# Substitutions in a minibinder against dynein light chain Tctex-type 1

Target, dynein light chain Tctex-type 1: MEDYQGAEETAFVVDEVSNIVKEAIESAIGGNAYQHSKVNQWTTNVVEQTLSQLTKLGKPFKYIVTCVIMQKNGAGLHTASSCFWDSSTDGSCTVRWENKTMYCIVSAFGLSI

Starting binder: GITVTVTIIAMLDDDGDITLKSMNIDVDDEDDKEEFKKSFKVEFKQVGKGKKGKRIVEIVQTITVEKSQ

A model of the two together, with the target as the first chain:
Amino acid sequence: MEDYQGAEETAFVVDEVSNIVKEAIESAIGGNAYQHSKVNQWTTNVVEQTLSQLTKLGKPFKYIVTCVIMQKNGAGLHTASSCFWDSSTDGSCTVRWENKTMYCIVSAFGLSI
Amino acid sequence: GITVTVTIIAMLDDDGDITLKSMNIDVDDEDDKEEFKKSFKVEFKQVGKGKKGKRIVEIVQTITVEKSQ
Repeated sequence: MEDYQGAEETAFVVDEVSNIVKEAIESAIGGNAYQHSKVNQWTTNVVEQTLSQLTKLGKPFKYIVTCVIMQKNGAGLHTASSCFWDSSTDGSCTVRWENKTMYCIVSAFGLSI
Repeated sequence: GITVTVTIIAMLDDDGDITLKSMNIDVDDEDDKEEFKKSFKVEFKQVGKGKKGKRIVEIVQTITVEKSQ
């Protein structure tokens, strides 16, 4: 397949979104151990920063961002998503972030407009 | 462990605005449901003008965390 930049300028590019999400997570909670009293503030900060950076891409999408932070108990984490949408233009990206004390799972859904 | 299923139904209107029609959070342990709500956030934002066309989309997200003693 030829690499055509014009098509990717309007497409949902997973690596690009993933990097935005990773940076938002690190900015909000990097270096912290889990604190129950901070979780609501942290999830809000992650979502708002992710949406802010996604809108700066200037692409014709509406974004839905979900964020959950869960305390680590030594147990495993599994995630799955299923969507009824336009698979030719819509896209999604899920980032699973963790440190020693917590998971942070962020999903970004791009709905083409 | 704990299994959370979030079902989001959203509508994109002809102007490209997105409206959250419903969000259901199902948790297999009711004691964990209020705790999960504190840890979960969903937001959406319009970016630019685009093609139009009324659409209803459904997103189902499942998160499972196993607990250990």

All structures and effects on binding described here were computed from a model of the interface, and none was measured.

## G16Y+R55H

Introduced into the starting binder, the first parent, G16Y+R55H gave a lower predicted affinity. Binder Arg55 had formed a salt bridge with target Asp90 and a hydrogen bond to the target's Ser112 backbone, and histidine kept neither. Position 16 lost its backbone bond to target Lys62, and the binder docked differently. Either substitution could have been responsible.

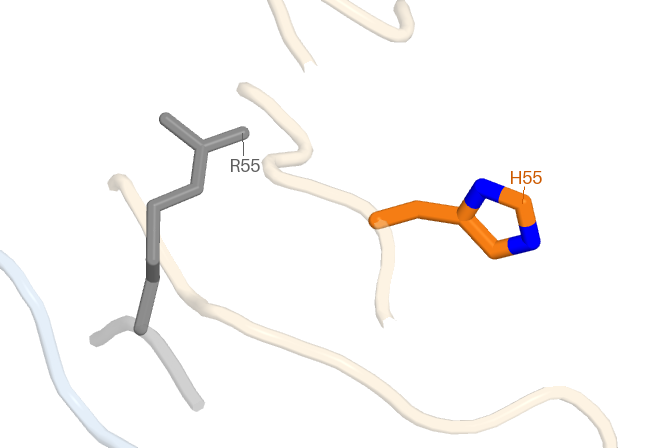
R55H with the old binder laid onto the new pose, old side chain gray and new orange; target residues, blue elsewhere, are too distant to draw. Here and below, any dashes link polar atoms that lie close in one sampled model; the description keeps to bonds found in a majority of the models.

## R55N+I63V

R55N+I63V was predicted to be highly unfavorable for binding. Both lay in the binder's fourth strand, where they removed the charge paired with target Asp90 and shortened the side chain against target Val68 and Thr79. The variant could not be placed reliably, so its contacts were unknown.

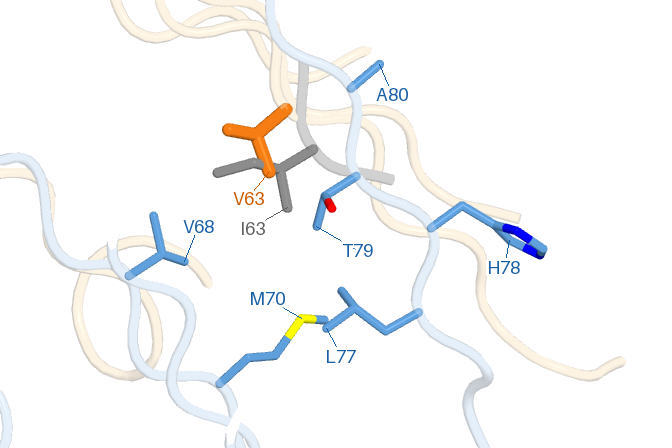
I63V with target Val68, Met70, Leu77, His78, Thr79 and Ala80.

## Q46K

The Q46K variant was about equal to the parent in modelled binding. The binder's loop glutamine had hydrogen-bonded to and rested against target Lys62, whereas lysine only grazed it. The glutamine's contact apparently contributed little.

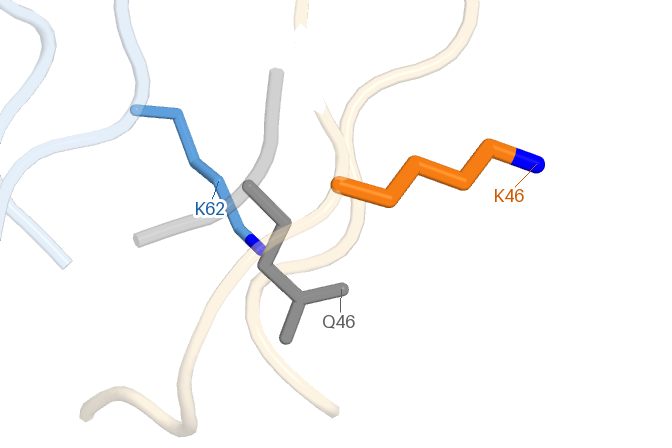
Q46K beside target Lys62.

## E43L

Introducing E43L left the computed affinity essentially unchanged. In the binder's third strand, leucine kept the backbone pairing with target Val65 and the packing against target Val47 and Leu51, and also reached target Glu48. A more hydrophobic side chain seemed to offer no advantage along this target helix.

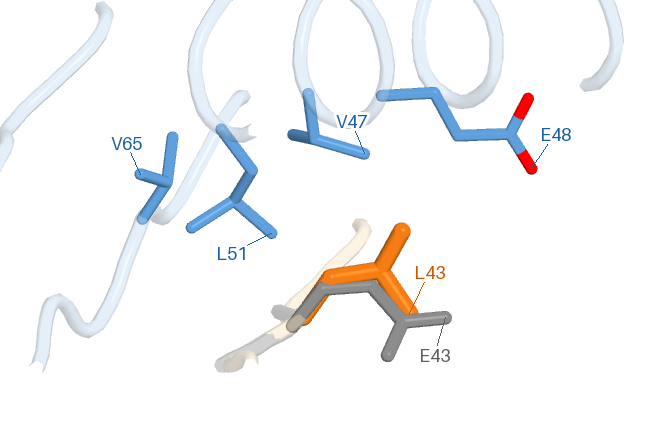
E43L with target Val47, Glu48, Leu51 and Val65.

## K41W+V47E

K41W+V47E produced much the same predicted binding. Binder Trp41 lay against target Thr43, Thr44 and Val47 as lysine had, and retained the backbone pairing with target Cys67. Binder Glu47 stayed on target Thr55 while trading contact with target Tyr63 for a backbone bond to target Lys62.

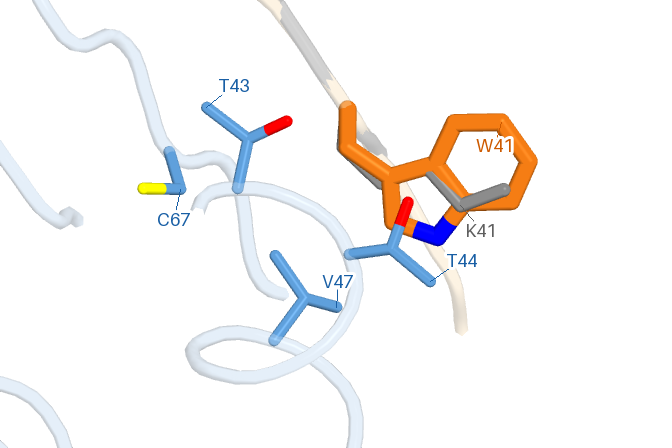
K41W with target Thr43, Thr44, Val47 and Cys67.

## I63K+E66R

The I63K+E66R variant lost a great deal of predicted affinity, and no dependable complex emerged. Binder Ile63 had sat against target Val68 and Thr79, where burying a charge would probably be costly. Binder Glu66, whose backbone paired with target Gly76, changed too, so the blame could not be apportioned.

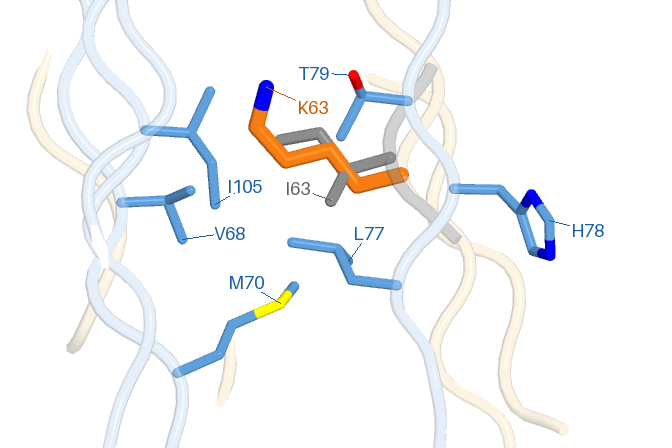
I63K with target Val68, Met70, Leu77, His78, Thr79 and Ile105.

## E66K

Introduced alone, E66K severely compromised the predicted affinity and left the binder's placement uncertain. This loop residue had bonded to target Gly76 through its backbone, which lysine could also do, so the contacts did not explain the loss.

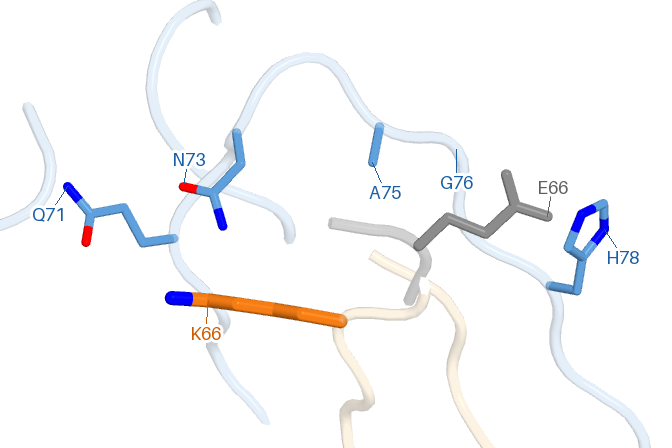
E66K laid onto the parent's pose, with target Gln71, Asn73, Ala75, Gly76 and His78.

## K38E+T62I

K38E+T62I was neutral for modelled binding. In the binder's helix, Glu38 replaced a loosely engaged lysine and hydrogen-bonded to target His36, but binder Glu35 lost its bond to that histidine, perhaps an even exchange. Binder Ile62 stayed paired with target Ala80 and added a backbone bond to target Thr79.

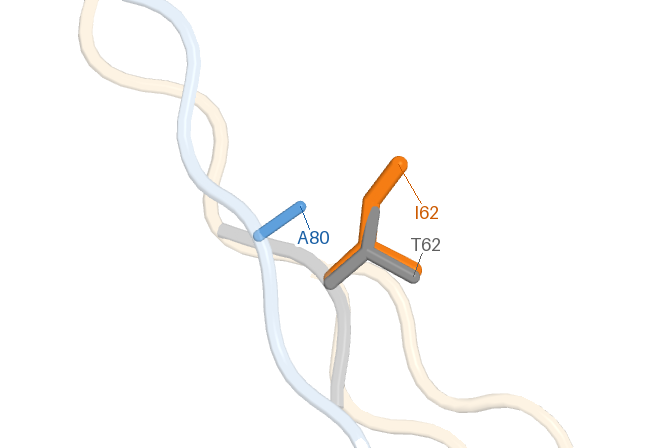
T62I beside target Ala80.

## E35L+F40L

The E35L+F40L variant was predicted to be a far weaker binder than the parent, with no trustworthy docking. Leucine could not reproduce the hydrogen bond from binder Glu35 to target His36, and it offered less surface than binder Phe40 had laid against target Thr66. Either loss may have mattered.

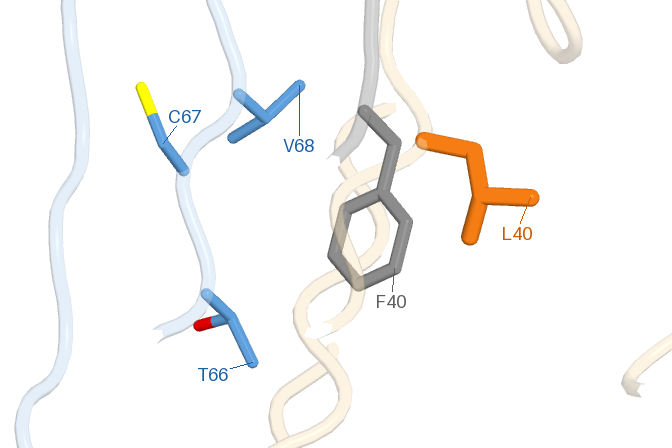
F40L laid onto the parent's pose, with target Thr66, Cys67 and Val68.

## E58K+I63F

Introducing E58K+I63F increased the predicted affinity, and this design became the parent. Binder Lys58 kept the glutamate's backbone pairing and packing with target Phe84. Where binder Ile63 had touched target Val68 and Thr79, phenylalanine reached Val68, Met70 and Ile105. The ring plausibly suited this hydrophobic patch, although the charge reversal at 58 could also have helped.

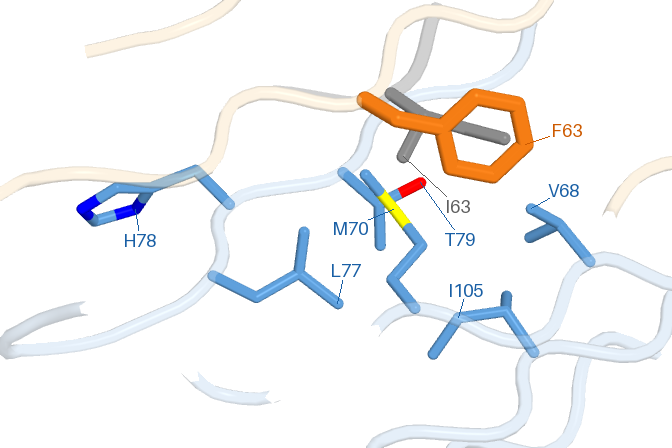
I63F with target Val68, Met70, Leu77, His78, Thr79 and Ile105.

## Q46N

Q46N produced much tighter predicted binding and joined E58K+I63F in the new parent. In this background, both glutamine and asparagine merely brushed target Lys62, so direct contact did not explain the gain. The shorter amide may have favored a loop shape better suited to the target.

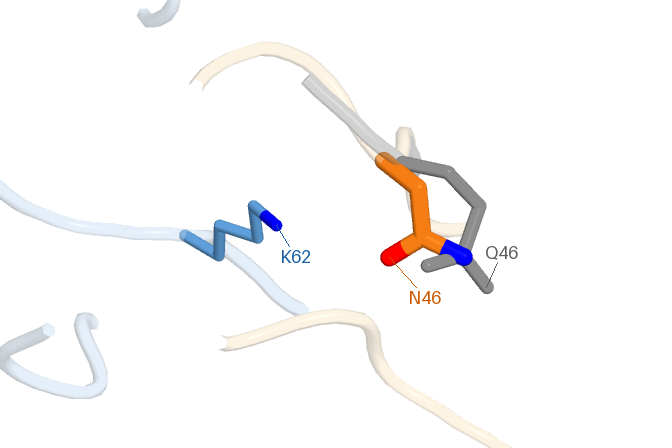
Q46N beside target Lys62.

## N46K

Introduced into that parent, N46K gave a sharply reduced computed affinity. Lysine gained a backbone bond to target Lys62, but Lys62 lost its salt bridge with binder Asp17 and its bond to the backbone of binder Gly48. An added positive charge or a reshaped loop may have disrupted this arrangement.

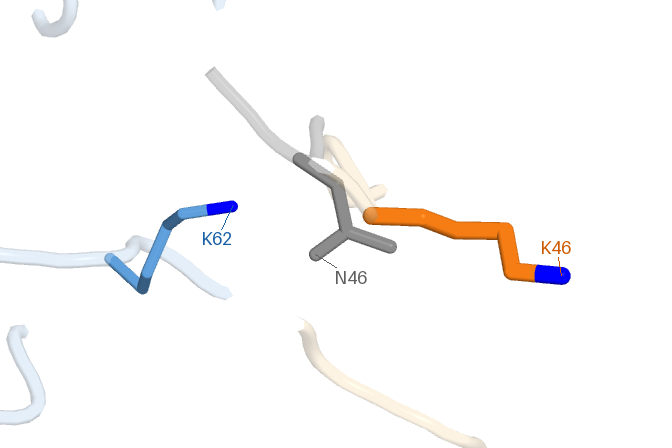
N46K beside target Lys62.

## L12A+E43N

L12A+E43N was unfavorable for predicted binding. In the binder's first strand, alanine lost the contact that Leu12 had made with target Leu111. Binder Asn43 kept its backbone pairing, shifted from target Val47 to Leu51 and hydrogen-bonded to target Glu48. The missing hydrophobic contact was a plausible cause, though it was not tested alone.

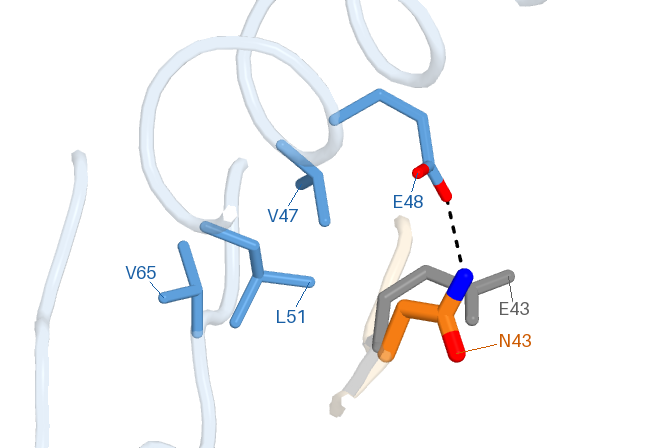
E43N with target Val47, Glu48, Leu51 and Val65.

## K58H+T64I

The K58H+T64I variant was little different from the parent in computed binding. Binder His58 engaged target Phe84 as lysine had, while binder Ile64 added packing to an existing backbone pairing with target His78. These strand positions appeared to depend mainly on their backbones.

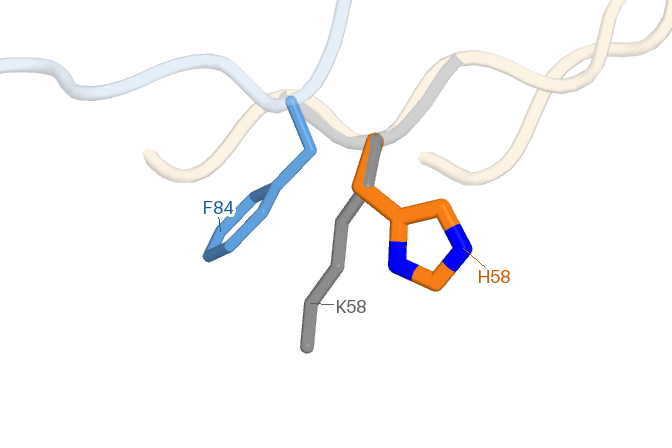
K58H beside target Phe84.

## D17S+N46R

Introducing D17S+N46R greatly decreased the predicted affinity. Serine in the binder's second strand gave up the salt bridge to target Lys62, and arginine lost even the asparagine's light touch on it. The result was consistent with Lys62 preferring an acidic partner to a basic neighbor, although the two effects could not be separated.

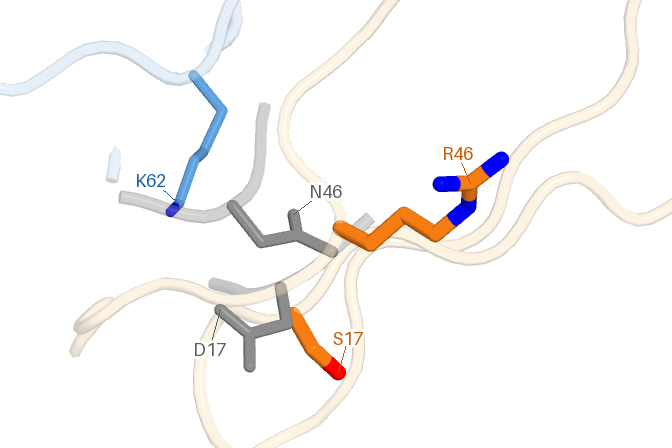
D17S+N46R with target Lys62.

## F40I+F63V

The F40I+F63V variant roughly kept its modelled affinity. Binder Ile40 held target Val68 but released Thr66, and binder Val63 touched target Val68, Thr79 and Ile105, like the parent's phenylalanine. Binder Ile2 and Val4 gained contacts with target Met70, possibly compensating for the smaller side chains. A ring at 63 was therefore dispensable in this combination.

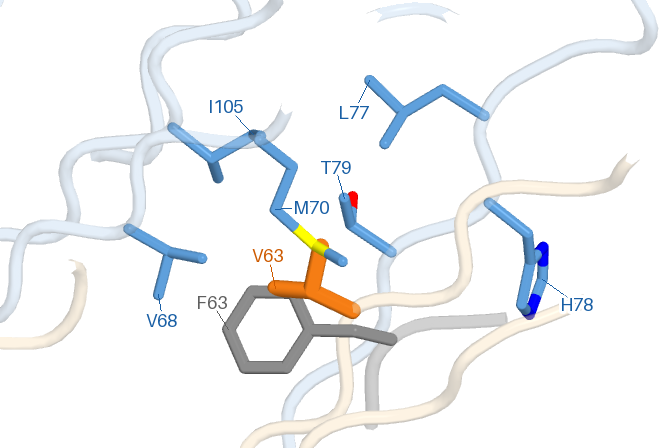
F63V with target Val68, Met70, Leu77, His78, Thr79 and Ile105.

## V60I

Introduced into the binder, V60I gave a largely conserved predicted affinity. Both residues paired with target Ser82 through the backbone of the binder's fourth strand, and the extra carbon found no new contact.

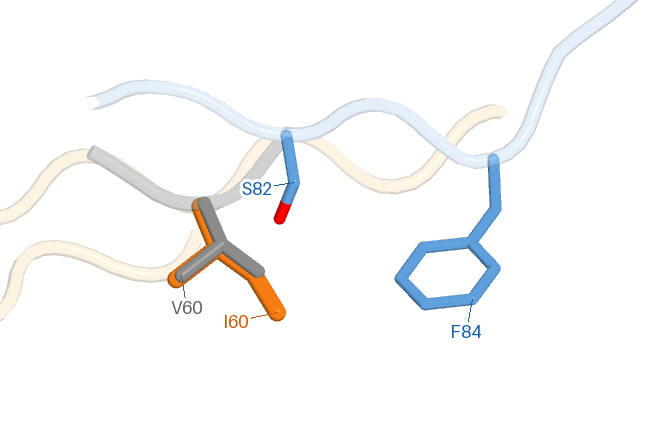
V60I with target Ser82 and Phe84.

## Q61N

Q61N was unfavorable for computed binding. From the fourth strand, binder Gln61 had hydrogen-bonded to target Thr66 and Ser107 and packed against target Thr66 and Phe109. Asparagine only skimmed these residues, suggesting that the amide needed glutamine's full reach.

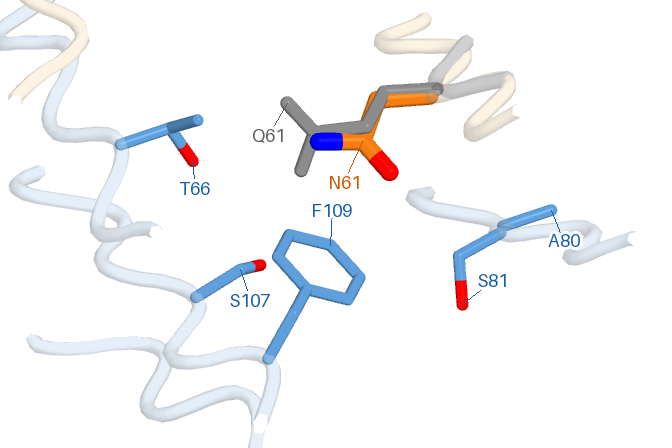
Q61N with target Thr66, Ala80, Ser81, Ser107 and Phe109.

## E43D+E66R

The E43D+E66R variant was predicted to bind about as well as the parent. Binder Asp43 stayed paired with target Val65 while moving from target Val47 to Leu51. Binder Arg66 exchanged the backbone pairing with target Gly76 for packing on target Ala75. A positive charge at 66 was thus tolerated here, so charge alone seemed unlikely to explain E66K.

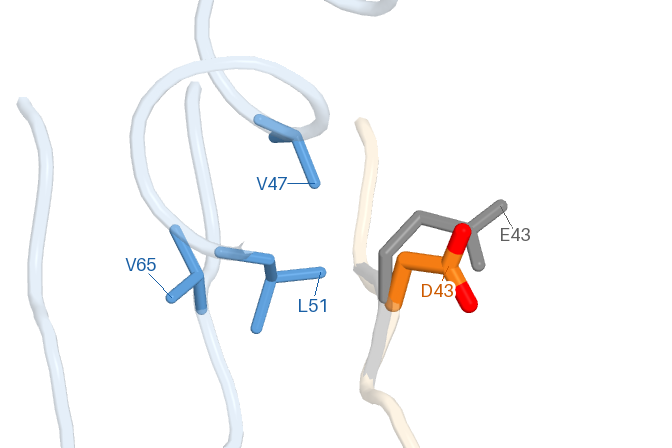
E43D with target Val47, Leu51 and Val65.

## The final design: Q46N+E58K+I63F

The best design carried Q46N+E58K+I63F. Its interface was modelled with confidence, and it was predicted to bind far better than the starting binder.

Final sequence: GITVTVTIIAMLDDDGDITLKSMNIDVDDEDDKEEFKKSFKVEFKNVGKGKKGKRIVKIVQTFTVEKSQ

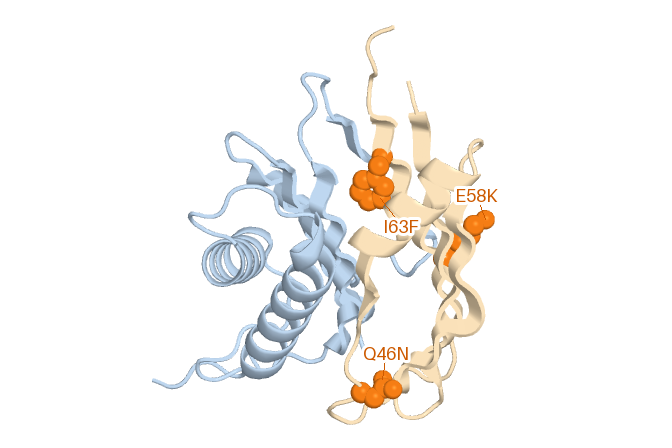
The final complex, target pale blue and binder pale orange, with the substituted side chains as orange spheres.

## What the target wants from a binder

The predictions favored two binder strands pairing with the target's backbone, one through positions 39 to 43 and the other through 58 to 66. Along the latter, they favored a full-length glutamine at 61 for target Thr66 and Ser107, and a hydrophobic residue at 63 facing target Val68. Phenylalanine at 63 came with an improvement alongside Lys58, but valine sufficed alongside Ile40. Binder positions 41, 43, 58, 60, 62 and 64 accepted other side chains while keeping their backbone bonds.

Around target Lys62, the predictions favored binder Asn46, the clearest single gain, with an acidic residue at 17. The best design also retained binder Leu12 against target Leu111, binder Arg55 against target Asp90, and binder Glu35 against target His36.

The changes to avoid were shortening Gln61, replacing Asn46 with a basic residue and, at least in the starting binder, placing lysine at 66. Evidence from paired substitutions also argued against a charge at 63, removing Leu12, Asp17 or Arg55, and putting leucine at both 35 and 40.